User: The target is the CRISPR-associated endoribonuclease Cas2 from Elusimicrobiota.

Target sequence: MISKYKAMWVLIAFDLPVLTQKQRRIASSFREYLKNIGFIMLQKSIYCYYACTKERSDSVEKDIKKHIPDNGHISVLFLTDRMFSMTKNYYGKLKVDISQPELFDNLL

Starting binder: MKEKSLRFSPPSDGFEVYVRTYSKGSDDRRYRNFREAARIVAALLGAESDLSEEEVERQADRIFRRLLEAFR

Predicted starting complex, target first:
């Protein structure tokens, strides 16, 4: 899948229906789920997670597959630190510096 | 749920971007999601290969079509 080097970012881009109040509630719950498992928001529909190991990356993807809302469409990208910095520059929206991975760690 | 995995590499060796897509529907939001993913990958490949903005947009279109074909 991904080569066996070290740190990588898991980036999620998703599109969920939000026409009804129920759909908006489901979309809000999915965003809260992502934050609760350690993702941070880059944009309203783009979240990222710093995986210290391939095992964490695989585990996070497995969890996300189980939580995809009905009629949801999700793309998961696996990026190196270098590639993530390029993506950050392109979108210009990273509020939390990728040099601060501790903010994404669940040591607490 | 439809699940597909595509790998994208620049002409130079040494790295790749994996994109996995999951869809629990077949509405137009699927295509918007593919378009967003394609733009991200194209930006990464363009930065690695010194592509112009115009070339990056053409790459994004190519990648978008590949995602569409994979999910036929």
């Amino acid at each position: 899948m991904i080569s066996k080097y070290k740190a990588m970012w898991v980036l999620i881009a998703f599109d969920l229906p939000v026409l009804t109040q129920k759909q908006r509630r489901i979309a809000s719950s999915f965003r809260e789920y992502l934050k609760n498992i350690g993702f941070i928001m880059l944009q309203k529909s783009i979240y990222c997670y710093y995986a210290c190991t391939k095992e964490r990356s695989d585990s996070v993807e497995k969890d996300i597959k189980k939580h995809i809302p009905d009629n949801g469409h999700i793309s998961v990208l696996f990026l190196t630190d270098r590639m993530f910095s390029m993506t950050k520059n392109y979108y210009g929206k990273l509020k939390v510096d990728i040099s601060q991975p501790e903010l994404f760690d669940n040591l607490l | 749920m439809k699940e597909k995995s595509l790998r994208f590499s620049p002409p130079s060796d040494g790295f790749e971007v994996y994109v996995r897509t999951y869809s629990k529907g077949s509405d137009d939001r699927r295509y918007r999601n593919f378009r967003e993913a394609a733009r991200i990958v194209a930006a990464l490949l363009g930065a690695e290969s010194d592509l112009s903005e115009e070339e990056v947009e053409r790459q994004a279109d190519r990648i978008f079509r590949r995602l569409l074909e994979a999910f036929r």

Every complex discussed here is modeled, and every binding outcome is a prediction rather than a measurement.

What does the binder substitution S23D do in the first trial?

Advisor: Predicted affinity is lower, so the starting design remains the parent. S23, in the binder's second strand, hydrogen-bonds to target H73. Aspartate keeps that bond and also rests against the histidine, but binder R29 loses its contact with target L16. That loss may outweigh the closer fit at H73.

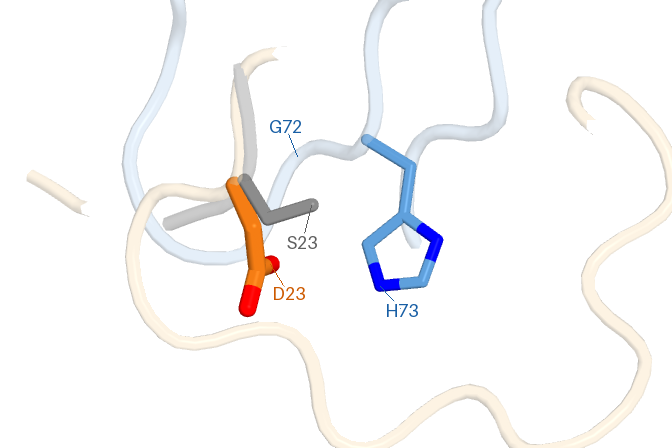
S23D beside target G72 and H73, with the old side chain in gray, the new one in orange and target residues in blue. Dashes in these pictures mark polar contacts in a single prediction; the discussion ignores those that don't recur across predictions.

User: What about S26D?

Advisor: It scores above the parent and is carried forward. This loop serine only grazes target H73, and the aspartate has no lasting target contact. Elsewhere, binder V17 gains target L79, while binder V19 and A47 let go of target L77 and M86, respectively. These shifts do not clearly explain the gain.

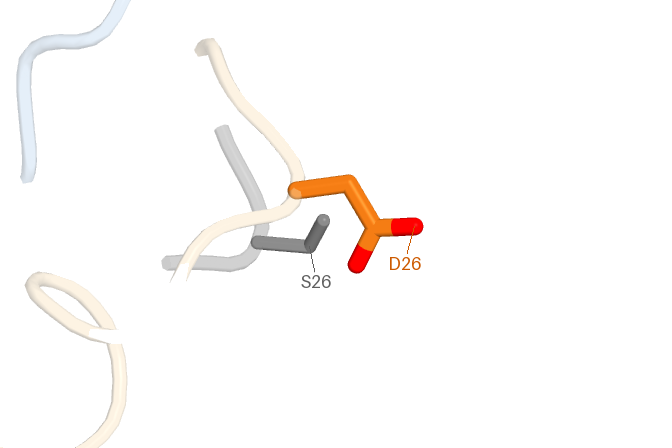
S26D, with no target residue near enough to be drawn.

User: With D26 in place, how does E36R fare?

Advisor: This design scores below the parent. E36, in the binder's first helix, lies against target I46. Arginine keeps that contact, reaches target A13, and hydrogen-bonds to target S45 and the backbone of F14. However, binder N33 loses its hydrogen bonds to the target backbone at A13, H73 and S75. The arginine seems to make its new contacts at its neighbor's expense.

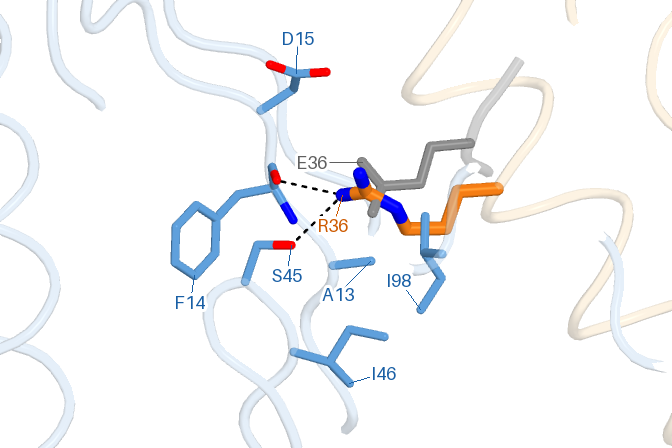
E36R among target A13, F14, D15, S45, I46 and I98.

User: What happens with V17I?

Advisor: Predicted affinity is essentially unchanged, and the parent keeps valine. From the second strand, binder V17 touches target L79 and M83, whereas isoleucine touches only M83. Binder V19 regains target L77, and binder F15 loses target M86. The extra carbon appears to redistribute hydrophobic contacts without a net benefit.

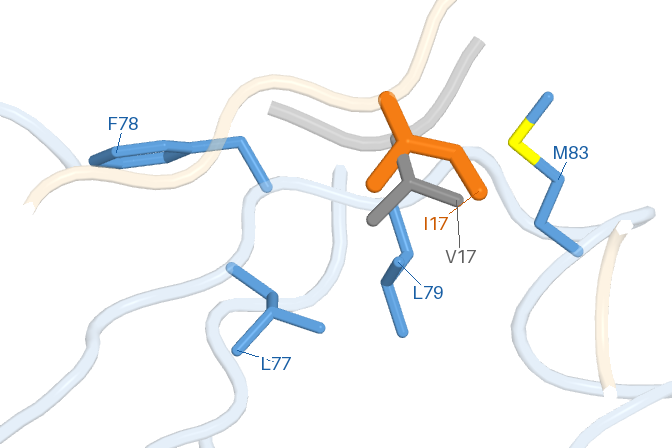
V17I with target L77, F78, L79 and M83.

User: And Y18T, one position along?

Advisor: Threonine gives a lower predicted affinity. Binder Y18 pairs with target F78 through a backbone hydrogen bond and also leans against it. Threonine preserves both interactions, and binder V19 picks up target L77, so no lost contact accounts for the result. Possibly a small side chain covers the phenylalanine less well than an aromatic ring does.

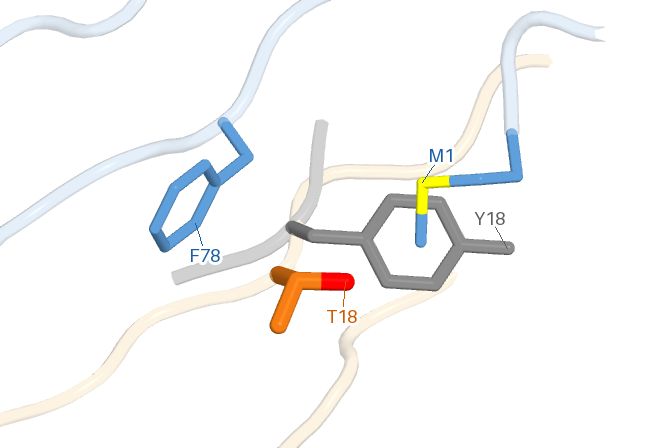
Y18T near target M1 and F78.

User: How does E36D compare?

Advisor: It scores about level with the parent, so E36 stays. The shorter aspartate gives up the contact with target I46 and sits near target D15, another negative charge. Both changes look unfavorable, so the contacts do not explain the tie. Taken with E36R, it suggests that an acidic group matters more here than reaching I46.

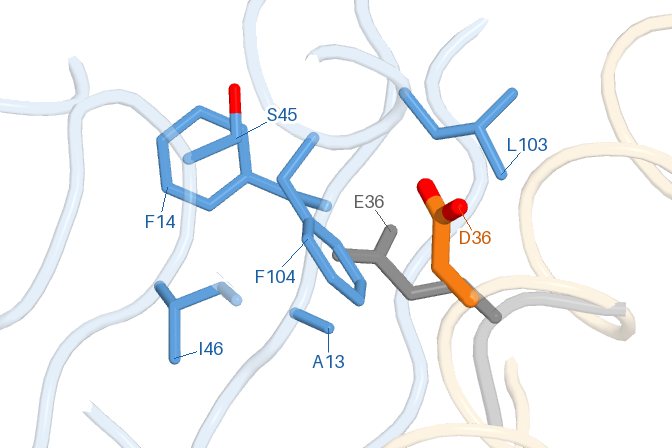
E36D surrounded by target A13, F14, S45, I46, L103 and F104.

User: What does L45A do?

Advisor: Predicted affinity drops below the parent's. Neither leucine nor alanine at this first-helix position stays in contact with the target. Even so, binder M1 loses target I68 and binder R29 loses target L16, while binder V19 gains target L77. The leucine may support the binder's own fold, which would let its removal affect distant parts of the interface.

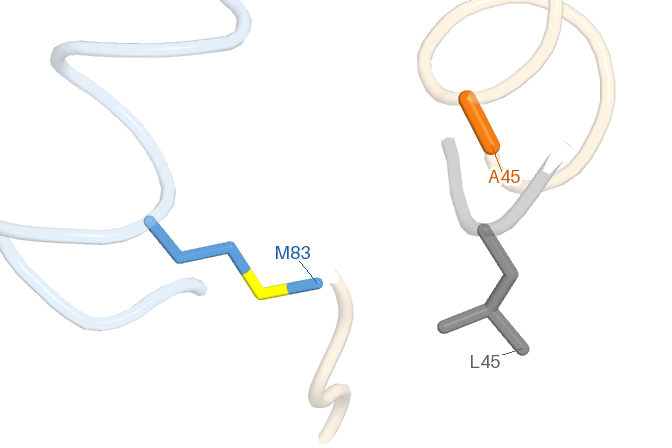
L45A with target M83.

User: And A43N, in the same helix?

Advisor: The variant scores below the parent. Binder A43 sits against target Y90, and asparagine loses that contact without finding another partner, although binder V19 again picks up target L77. A small nonpolar side chain probably suits the aromatic ring better than a larger, polar amide.

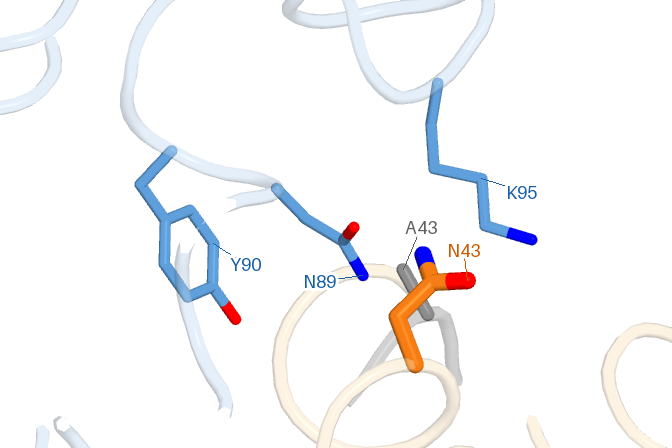
A43N near target N89, Y90 and K95.

User: What is the outcome for L44I?

Advisor: Predicted affinity is higher, making S26D+L44I the parent. Binder L44, in the first helix, contacts target M83 and T87; isoleucine keeps M83 and exchanges T87 for M86. Target Y91 gains a hydrogen bond from binder E36 and a contact from binder I40, and binder V19 meets target L77. In return, binder F15, V17 and R29 lose target M86, L79 and H73, respectively. Branching closer to the backbone may seat the helix better on this largely hydrophobic surface.

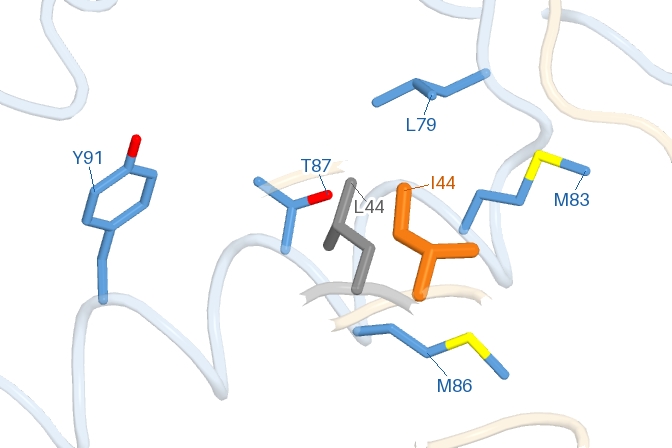
L44I among target L79, M83, M86, T87 and Y91.

User: How does E36F do on this parent?

Advisor: It scores below the parent. Phenylalanine retains target I46 and adds A13, but cannot form the hydrogen bond that binder E36 makes to target Y91. Binder I44 also shifts from target M86 to T87. The added nonpolar contact apparently does not make up for removing the acid.

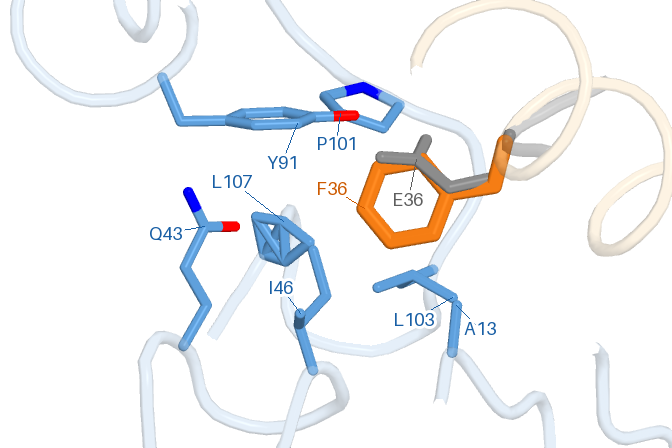
E36F with nearby target residues including A13, I46, Y91 and P101.

User: What about T21V?

Advisor: Valine raises predicted affinity, and the parent becomes S26D+L44I+T21V. Both side chains lie against target S75 from the binder's second strand, and the neighboring binder R20 now reaches target F78. Valine has nearly the shape of threonine, with a methyl in place of the hydroxyl. It may steady the strand, or cost less to bury because there is no hydroxyl to take out of water.

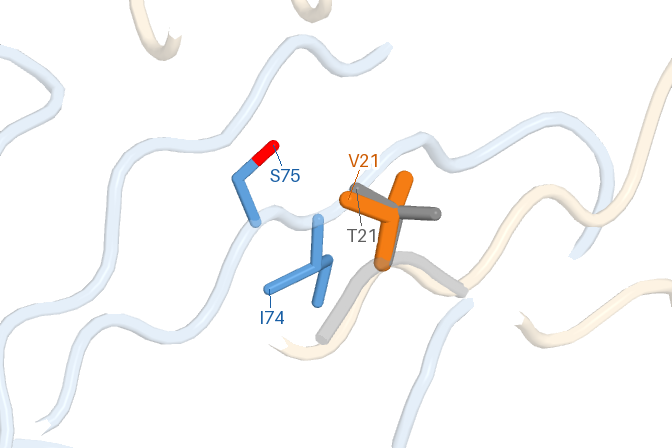
T21V beside target I74 and S75.

User: What comes of E3I?

Advisor: There is no appreciable change in predicted affinity, and E3 is retained. This glutamate in the binder's first strand forms a salt bridge with target K65, which isoleucine merely brushes. Binder M1 also loses target I68, and binder R20 loses target F78. The tie suggests that the salt bridge contributes little overall, as is common when water competes for the charges.

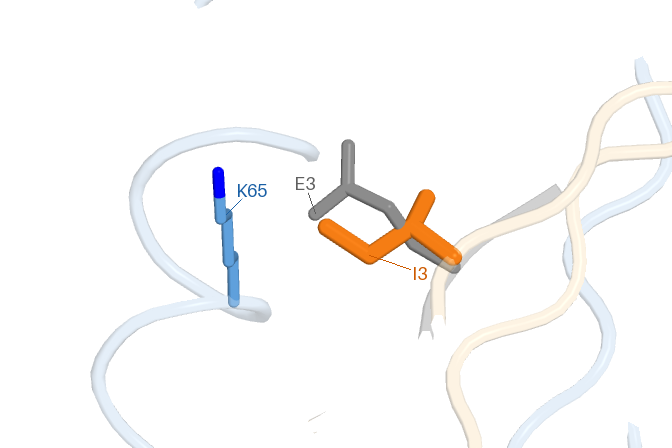
E3I next to target K65.

User: How does A47L turn out?

Advisor: Leucine scores below the parent's alanine. Either residue touches target M86 from the first helix. With leucine, binder E48 also meets that methionine, while binder R20 loses target F78. The contacts give no clear cause, though extra bulk might shift how the binder sits.

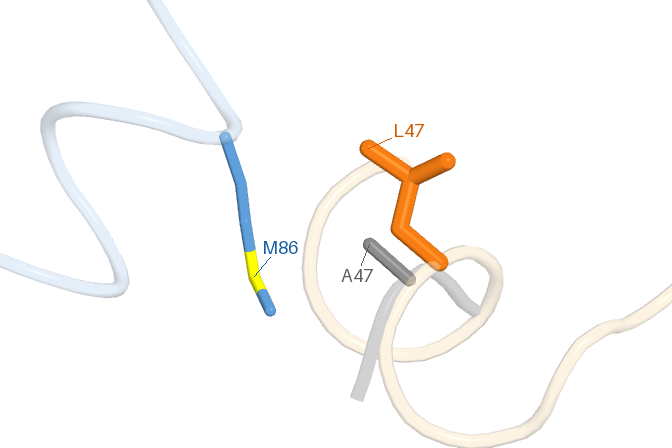
A47L beside target M86.

User: And R29V?

Advisor: Predicted affinity is far lower. Binder R29, in the first helix, stretches along target D15, L16 and P17, forming a salt bridge with D15 and a hydrogen bond to the L16 backbone. Valine maintains no target contact, and binder D27 also loses its hydrogen bond to target H73. The size of the drop suggests that arginine anchors this region by combining reach, positive charge and hydrogen-bond donors.

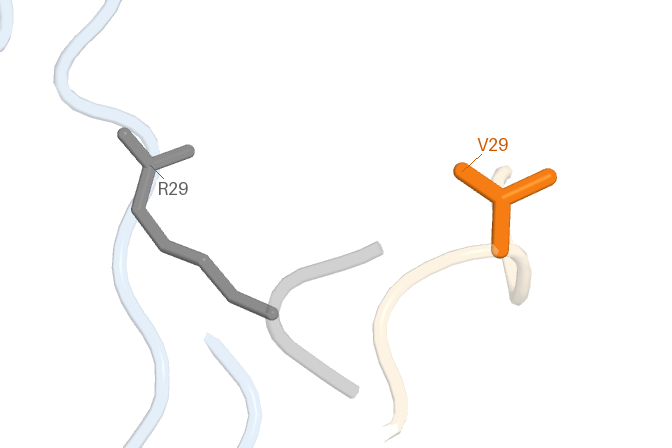
R29V, with the old binder overlaid on the new pose and no target residue close enough to show.

User: What does D27Y do in the nearby loop?

Advisor: It scores below the parent. Binder D27 hydrogen-bonds to target H73. Tyrosine spreads over target D15, L16, P17, N71 and H73, hydrogen-bonding to D15 and, through its backbone, to H73. Binder K24 and N33 also gain contacts with target D70 and D15, respectively. But binder R29 loses its hold on D15, salt bridge included, and its bond to the L16 backbone. As with E36R, the new contacts probably displace more valuable ones.

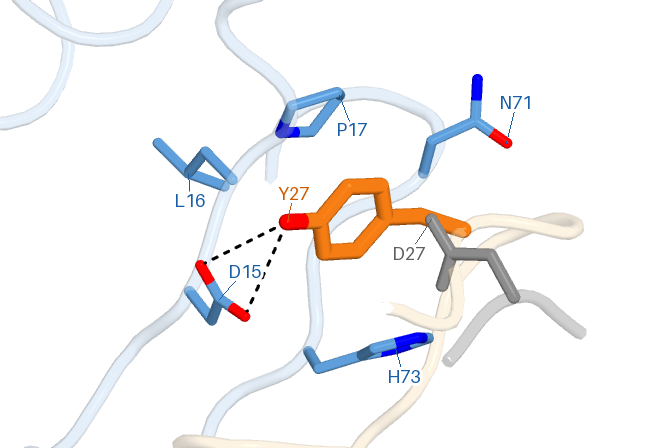
D27Y among target D15, L16, P17, N71 and H73.

User: What happens with E36F now that the parent carries V21?

Advisor: Predicted affinity is lower here too, so the parent stands. This time phenylalanine touches target P101, giving up the glutamate's contact with target I46 and its bond to Y91. Binder N33 loses its bonds to the target backbone at A13 and H73. Binder I40 trades target Y91 for L11, and binder I44 adds target L79 and T87. The ring settles differently in the two E36F trials, but both remove the acid, which is a plausible shared cause.

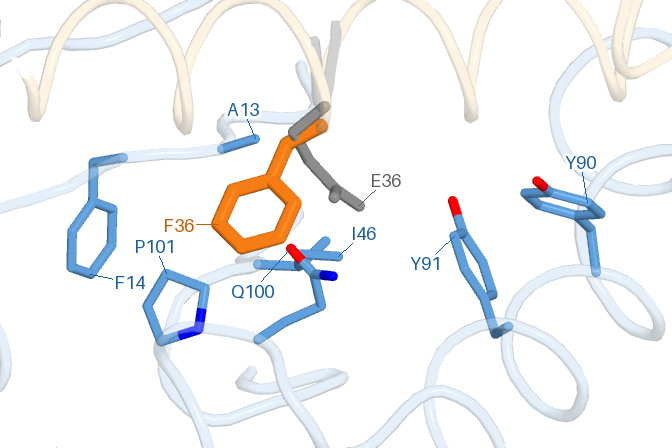
E36F with nearby target residues including I46, Y90, Y91 and P101.

User: Which design is best overall?

Advisor: It is S26D+L44I+T21V, whose predicted affinity is far higher than the starting design's and whose interface is modeled with confidence.

Final binder: MKEKSLRFSPPSDGFEVYVRVYSKGDDDRRYRNFREAARIVAAILGAESDLSEEEVERQADRIFRRLLEAFR

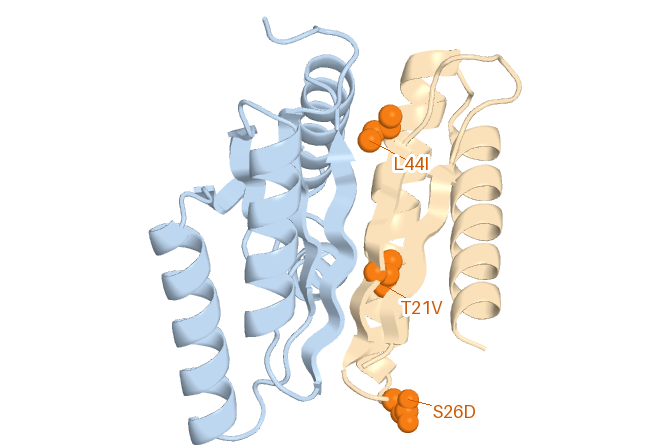
The whole final complex, with the target in pale blue, the binder in pale orange and side chains that differ from the start as orange spheres.

User: What does this target want from a binder?

Advisor: The predictions favor a strand that pairs with the target backbone, with a helix alongside. Binder Y18, R20, Y22 and K24 supply that pairing, along the target stretch from F78 to N71. On this strand, aromatic tyrosine is preferred to threonine at 18, valine to threonine at 21, and serine to aspartate at 23.

At the polar end of the binder helix, the predictions favor a long, positive R29 facing target D15, with N33 free to hydrogen-bond to the target backbone. Binder position 36 does best with an acid rather than arginine or phenylalanine, and the preceding loop with aspartates at 26 and 27. Farther along, the target surface around M83, M86, Y90 and Y91 suits nonpolar binder residues: I40, branched I44, and small alanines at 43 and 47. Binder L45 is worth keeping despite its lack of steady target contact, while positions 3 and 17 tolerate isoleucine.

The predictions argue against shortening binder R29 to valine, enlarging those alanines, or adding bulky side chains that gain contacts while breaking the bonds of binder R29 or N33.